User: The target is a signal-transducing histidine kinase.

Target sequence: MEDKYFYRKIIDEIPLPVYVFQDGDLMFFNQAFVEYSRYNRDELKGVNFLDLIHPAYRDTLVAQTRLALSGQHKNLPPEPEIQVLRKNGEARWVRISPRIIEYNGQPAVLGVVADVTEYKHS

Starting minibinder: MSDAQEFRRQIMPLVVKEFTRQLRGKRRAFKAAEAAGSPEAEAKRRAWLGFKQYLRRKYPDTEFPALNEN

Structure prediction before any mutation:
Amino acid sequence: MEDKYFYRKIIDEIPLPVYVFQDGDLMFFNQAFVEYSRYNRDELKGVNFLDLIHPAYRDTLVAQTRLALSGQHKNLPPEPEIQVLRKNGEARWVRISPRIIEYNGQPAVLGVVADVTEYKHS
Amino acid sequence: MSDAQEFRRQIMPLVVKEFTRQLRGKRRAFKAAEAAGSPEAEAKRRAWLGFKQYLRRKYPDTEFPALNEN
């Protein structure tokens, strides 16, 4: 309980959206992620991670994740740019910086998100 | 090191990489505006240098590759 509080406090001061997903489940997200997504925390706990991804990019993300988890990184873009959906349906371009980590003793994807929408239209 | 501190240790290289990219992007935007004689050049310079100062203040013990680039 207290470790979970300190865990959140240390990571919630990072001003970029941070997430961990494992087997399609959103296992962790910081306050910047909550604010960026336009969902509240309770809504995010029930959301399938792929539902946050624009449908056109879901198959790409799944394929890239599968290759990364299998250790086949050499043909993957290191920081893919995809579209995501906020709660209000707004599509945004993001750059994700994924890394494979161990989370609860199993492989998981840690990522940091940057909005790059204005660079896609300028 | 606590589990939370270890998790932050794994996150921070990704944060450093992204903020380094943003810092370099602001520098490039300034240099391009300066070269073009744009009236926006001074505002872009302030945005770039202001972001440097922000990162130094927020992360005093973190090395960002681009902080000392001119």
């Amino acid at each position: 309980m207290e470790d979970k509080y300190f865990y959140r406090k240390i990571i919630d001061e990072i001003p970029l959206p941070v997430y961990v997903f494992q087997d399609g489940d959103l296992m962790f997200f910081n306050q910047a992620f909550v604010e960026y997504s336009r969902y509240n925390r309770d809504e995010l706990k029930g959301v399938n991670f792929l539902d946050l991804i624009h449908p056109a990019y879901r198959d790409t993300l799944v394929a890239q994740t599968r290759l990364a988890l299998s250790g086949q990184h050499k043909n993957l873009p290191p920081e893919p740019e995809i579209q995501v959906l906020r709660k209000n349906g707004e599509a945004r371009w993001v750059r994700i910086s994924p890394r494979i980590i161990e989370y609860n003793g199993q492989p998981a994807v840690l990522g940091v998100v940057a909005d790059v929408t204005e660079y896609k239209h300028s | 090191m606590s589990d939370a501190q270890e998790f932050r240790r794994q996150i921070m290289p990704l944060v450093v990489k992204e903020f380094t990219r943003q810092l370099r992007g602001k520098r490039r935007a300034f240099k391009a505006a300066e070269a073009a004689g744009s009236p926006e050049a001074e505002a872009k310079r302030r945005a770039w240098l202001g972001f440097k100062q922000y990162l130094r203040r927020k992360y005093p013990d973190t090395e960002f590759p681009a902080l000392n680039e001119n």

Reply: All structures and binding outcomes here are computed, and none comes from a measurement.

User: With the starting design as the reference, what do Lys17Asn and Arg21Asp in the binder's first helix do?

Reply: Predicted affinity falls sharply, and the candidate has no reliable bound position. Both original side chains form salt bridges with the target's Glu79. Removing their positive charges and adding a negative one probably undoes that attraction.

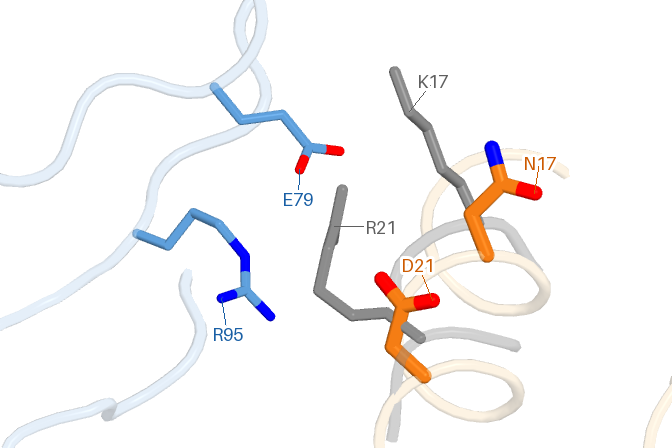
Arg21Asp and Lys17Asn near the target's Glu79 and Arg95, with old side chains gray, new ones orange and target residues blue. These views use one predicted model apiece and draw its polar contacts as dashes; the description keeps to bonds found in a majority of the models.

User: What about Leu14Gly in the first helix, with Lys44Arg in the second?

Reply: This candidate is predicted to bind far worse, with no dependable placement. Binder Leu14 rests against the target's Arg99, Leu110 and Val112, while Lys44 has no lasting contact. Glycine is the likelier cause, since it removes a hydrophobic side chain and tends to loosen helices.

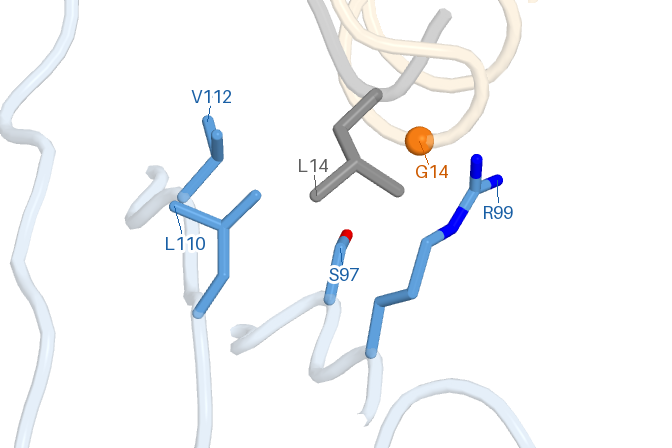
Leu14Gly, overlaid on the reference pose, with the target's Arg99, Leu110 and Val112.

User: And Ala4Gly with Lys17Arg?

Reply: Predicted affinity is about unchanged, so the reference stays. Glycine only grazes the target's Tyr7, which alanine packs against. Arginine keeps the salt bridge to the target's Glu79, suggesting that either positive side chain serves.

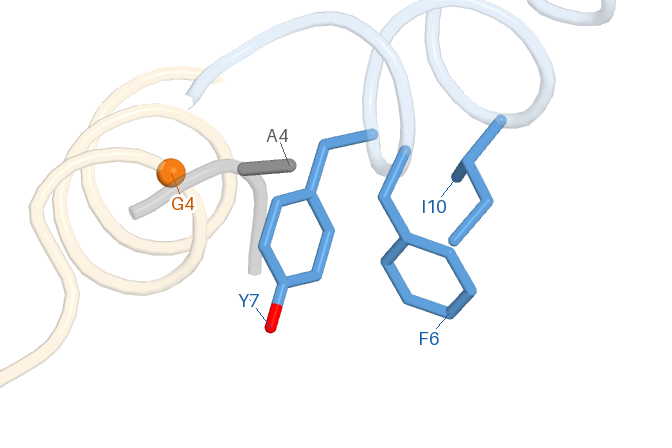
Ala4Gly beside the target's Phe6, Tyr7 and Ile10.

User: How do Ala4Phe and Lys31Arg, both in the first helix, fare?

Reply: They are computed to be roughly neutral and are not kept. Phenylalanine extends the contact from the target's Tyr7 to its Lys4, Arg8 and Phe28, apparently without benefit. Neither residue at binder position 31 engages the target steadily.

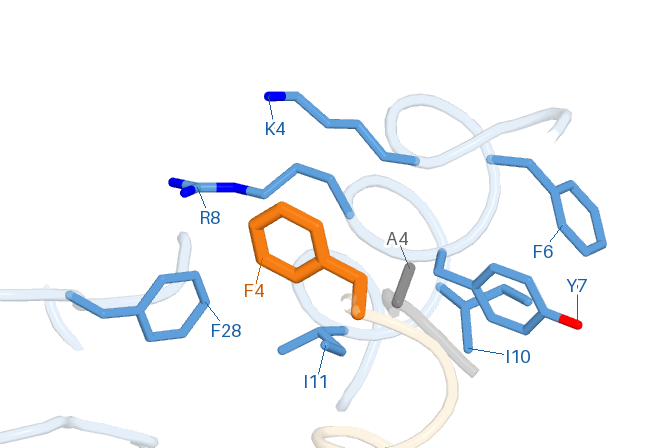
Ala4Phe among the target's Lys4, Tyr7, Arg8 and Phe28.

User: What happens with Asp3Glu and Arg9Lys, early in that helix?

Reply: The candidate is predicted to bind better and becomes the reference. Glu3 reaches the target's Tyr7, whereas the shorter aspartate has no steady partner. Binder position 9 makes no lasting contact either way. The added reach may help, though the swaps are not tested separately.

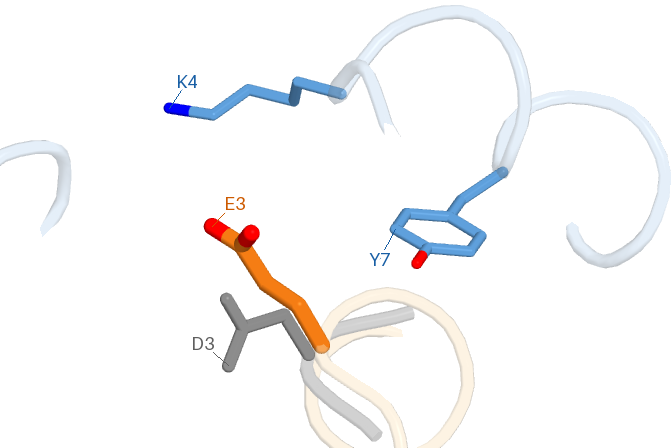
Asp3Glu beside the target's Lys4 and Tyr7.

User: How about Phe7Tyr with Gln10Leu?

Reply: A far weaker binder is expected, so neither is kept. Binder Phe7 nestles among the target's Ile11, Val20, Phe28 and Leu110, but tyrosine only brushes Ile101 and Glu102. Its hydroxyl may suit that hydrophobic patch poorly. Leu10 touches the target's Leu110, replacing glutamine's contact with Ile101 and backbone hydrogen bond with Arg99.

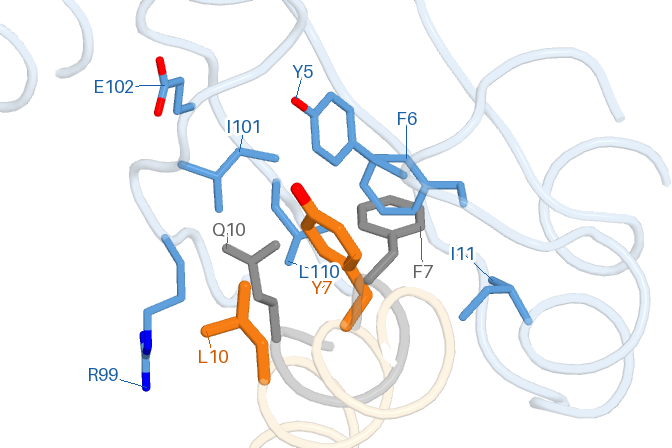
Phe7Tyr and Gln10Leu with the target's Ile11, Arg99, Ile101, Glu102 and Leu110.

User: And Gln10Leu paired with Glu6Phe?

Reply: Predicted affinity rises, making this the reference. Binder Glu6 has no stable contact, but Phe6 lies against the target's Val20, Phe28 and Tyr103, while Leu10 meets Ile101. Binder Phe7 leaves that patch, keeping the target's Ile11 and adding its Tyr7 and Ile10. The pair of rings plausibly covers more hydrophobic surface.

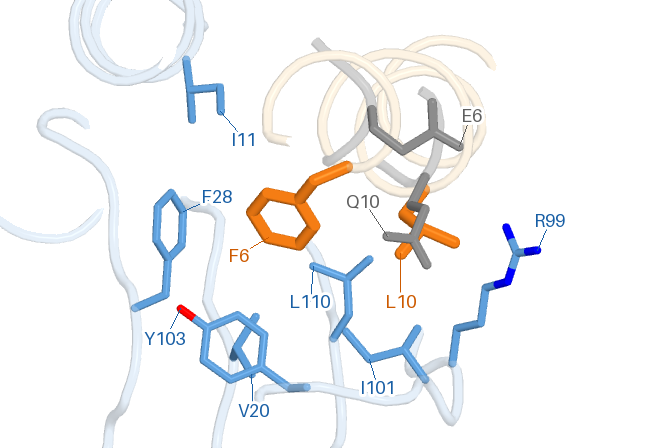
Gln10Leu and Glu6Phe with the target's Val20, Phe28, Ile101 and Tyr103.

User: What do Leu10Asp and Lys17Arg do?

Reply: The candidate is predicted to bind about equally well, and the reference stands. Aspartate still touches the target's Ile101, and arginine still pairs with its Glu79. Binder position 10 seems not to need a hydrophobic residue, which points to Phe6 as the likelier source of the previous gain.

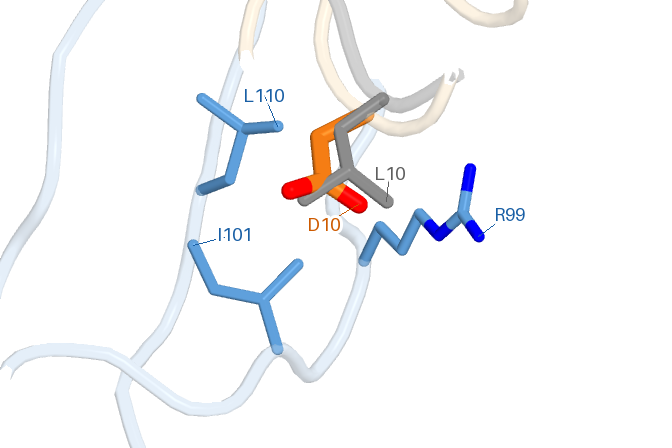
Leu10Asp near the target's Arg99, Ile101 and Leu110.

User: What about Phe6Tyr, with Lys58Gln in the second helix?

Reply: This pair is computed to be strongly unfavorable. Tyrosine abandons the target's Val20, Phe28 and Tyr103 for Ile101 and a hydrogen bond to the Glu102 backbone. Gln58 loses lysine's hydrogen bond to the target's Glu13 backbone. Either could matter, but once more a hydroxyl accompanies a ring's exit from this patch.

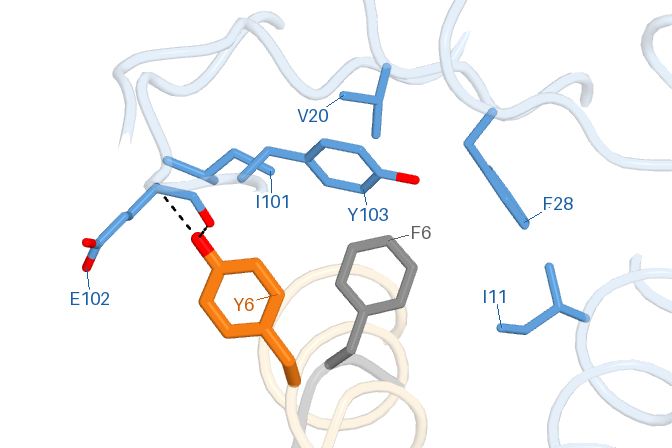
Phe6Tyr with the target's Val20, Phe28, Ile101, Glu102 and Tyr103.

User: And Phe7Tyr together with Phe19Leu?

Reply: A stronger binder is expected, and both swaps enter the reference. Tyrosine keeps phenylalanine's contacts with the target's Tyr7, Ile10 and Ile11. Leu19 retains the target's Leu16 but loses Pro15. These contacts don't explain the gain. The hydroxyl is probably tolerated now because binder Phe6 fills the Val20 and Phe28 patch instead.

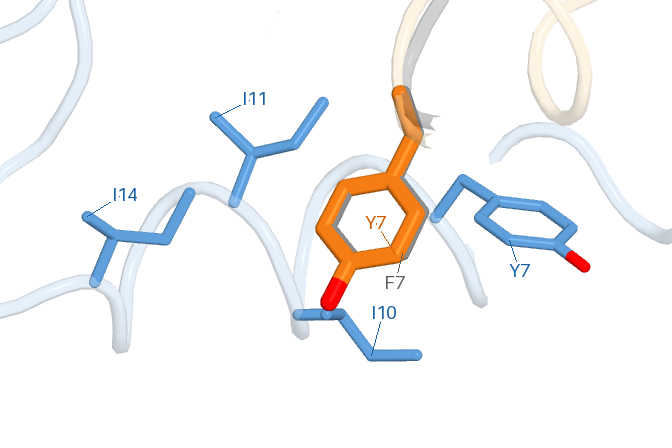
Phe7Tyr against the target's Tyr7, Ile10 and Ile11.

User: How do Ala4Val and Glu18Lys compare?

Reply: Predicted affinity falls steeply. Valine touches the target's Tyr7 as alanine does, so the charge reversal is the likelier cause. Binder Glu18 packs against the target's Leu16 and Ala114 and forms a salt bridge with Arg95. Lys18 instead pairs with Glu79, which binder Lys17 releases, and hydrogen bonds to Ser97 and the Arg95 backbone. These new contacts apparently fail to compensate.

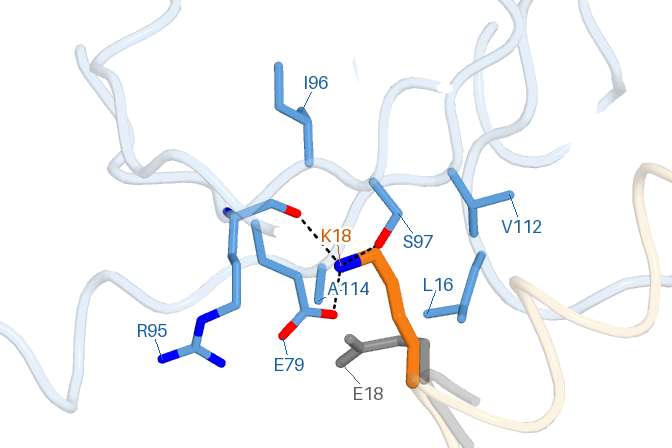
Glu18Lys among the target's Leu16, Glu79, Arg95 and Ser97.

User: What about Lys58Arg, with Tyr59Glu in the adjoining loop?

Reply: The candidate is predicted to bind worse, so the reference holds. Arg58 keeps the backbone hydrogen bond to the target's Glu13 and adds a salt bridge. Glu59 loses tyrosine's light touch on the target's Ile14 and Pro15, and binder Ile11 lets go of Leu110. The lost packing may outweigh the new charge pair.

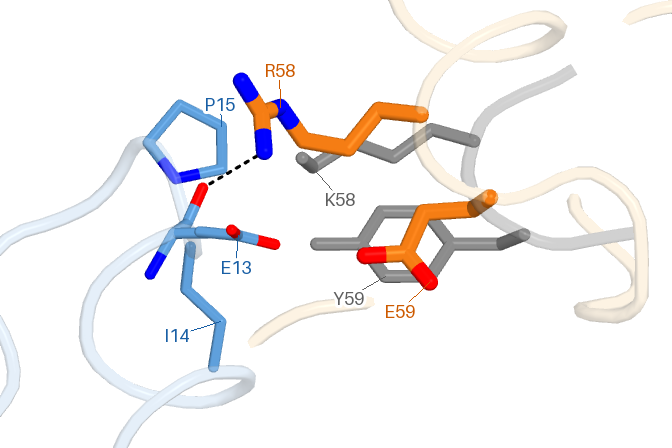
Lys58Arg and Tyr59Glu by the target's Glu13, Ile14 and Pro15.

User: What do Phe6Val and Tyr7Asp do?

Reply: They are computed to be highly unfavorable. Val6 only skims the target's Tyr7 and Leu110, and Asp7 only its Tyr7. Binder Glu3 and Leu10 lose their contacts too. The smaller side chains probably cannot cover the hydrophobic surface the rings occupy.

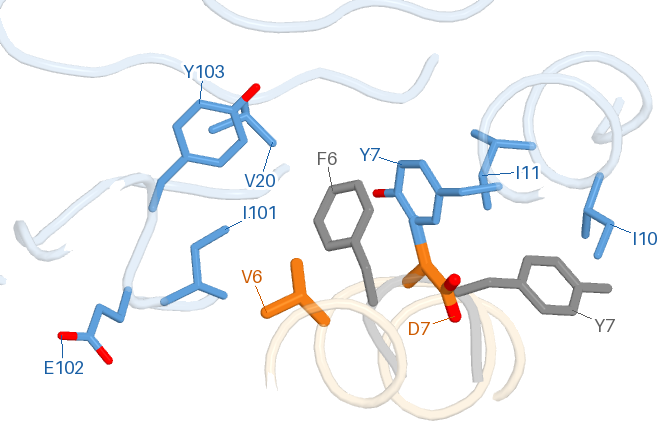
Phe6Val and Tyr7Asp with the target's Tyr7, Ile10, Ile11 and Val20.

User: And Tyr7Ser with Glu18Leu?

Reply: This is expected to be a much weaker binder, and its placement is uncertain. Serine removes the ring lying on the target's Tyr7, Ile10 and Ile11, and leucine cannot form a salt bridge with its Arg95. Either loss could be responsible.

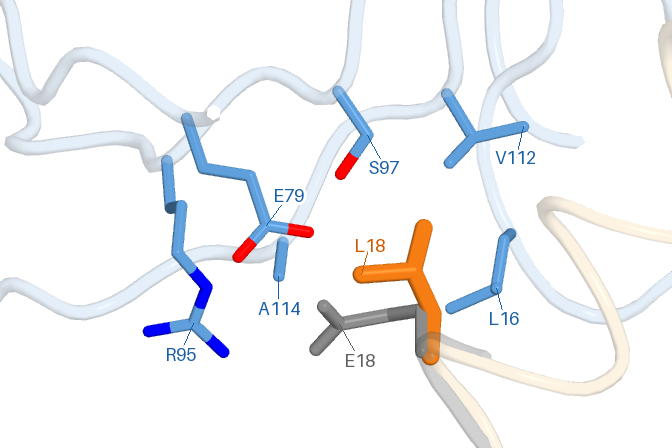
Glu18Leu, overlaid on the reference pose, with the target's Leu16, Arg95 and Ala114.

User: How do Met1Asn and Glu3Ile, at the binder's N-terminus, fare?

Reply: Predicted affinity holds roughly level, and the reference is retained. Asn1 loses only a faint contact with the target's Glu102. Ile3 rests on the target's Lys4 and Tyr7 as glutamate does, suggesting that packing matters more than charge there.

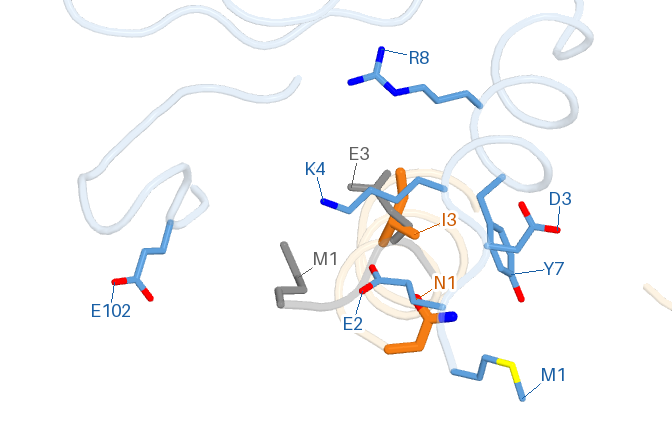
Glu3Ile and Met1Asn with the target's Lys4, Tyr7 and Glu102.

User: What about Val15Met with Glu18Ser?

Reply: The candidate is predicted to bind much worse and is set aside. Methionine keeps valine's contact with the target's Ile14. Serine loses the bridge to the target's Arg95 and hardly reaches Leu16 or Ala114. Every replacement of Glu18 accompanies a large predicted drop, which suggests it matters, although each comes with another swap.

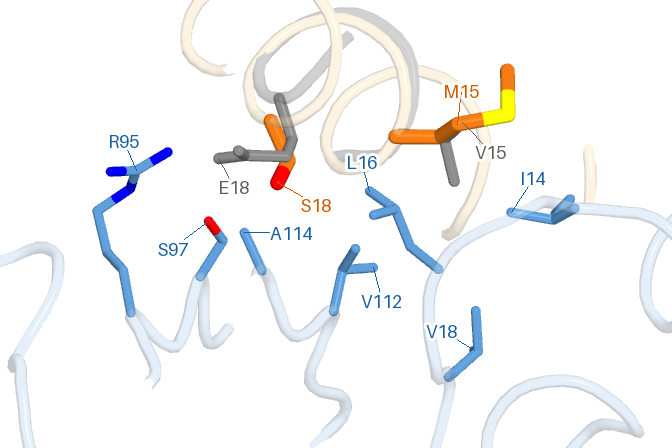
Glu18Ser and Val15Met with the target's Ile14, Leu16, Arg95 and Ala114.

User: Which design comes out best overall?

Reply: The one carrying Asp3Glu, Glu6Phe, Phe7Tyr, Arg9Lys, Gln10Leu and Phe19Leu. It is predicted to bind far better than the start, with a confidently modelled interface.

Final sequence: MSEAQFYRKLIMPLVVKELTRQLRGKRRAFKAAEAAGSPEAEAKRRAWLGFKQYLRRKYPDTEFPALNEN

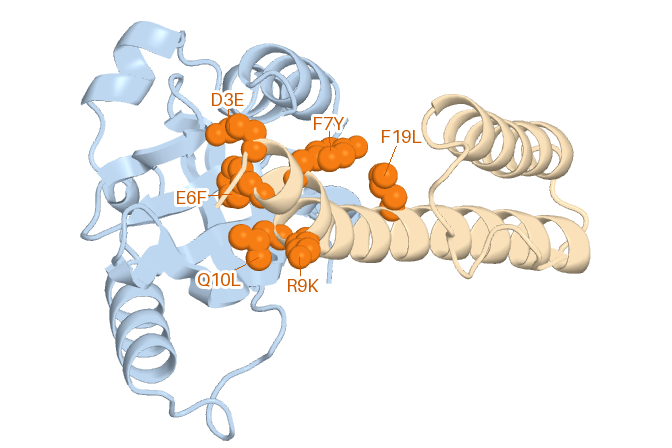
The final complex, with the target pale blue, the binder pale orange and side chains that differ from the start as orange spheres.

User: What does this target want from a binder?

Reply: The predictions favor a helix with a hydrophobic stretch followed by charged partners. They favor binder Phe6 on the target's Val20 and Phe28, and an aromatic residue at position 7 on its Tyr7, Ile10 and Ile11. Tyrosine suits position 7 only alongside Phe6. Binder Ile11 and Leu14 continue the packing across the target's Val18, Leu110 and Val112.

Further along, they favor positive residues at binder positions 17 and 21 for the target's Glu79, and glutamate at 18 for its Arg95. Binder Lys58 adds a hydrogen bond to the target's Glu13 backbone, while positions 3, 4 and 10 tolerate varied side chains.

Since all swaps come in pairs, the cautions are inferences: avoid shrinking binder residues 6, 7 or 14, directing a hydroxyl into the target's Val20 and Phe28 patch, or removing or reversing the binder's charges at 17, 18 and 21.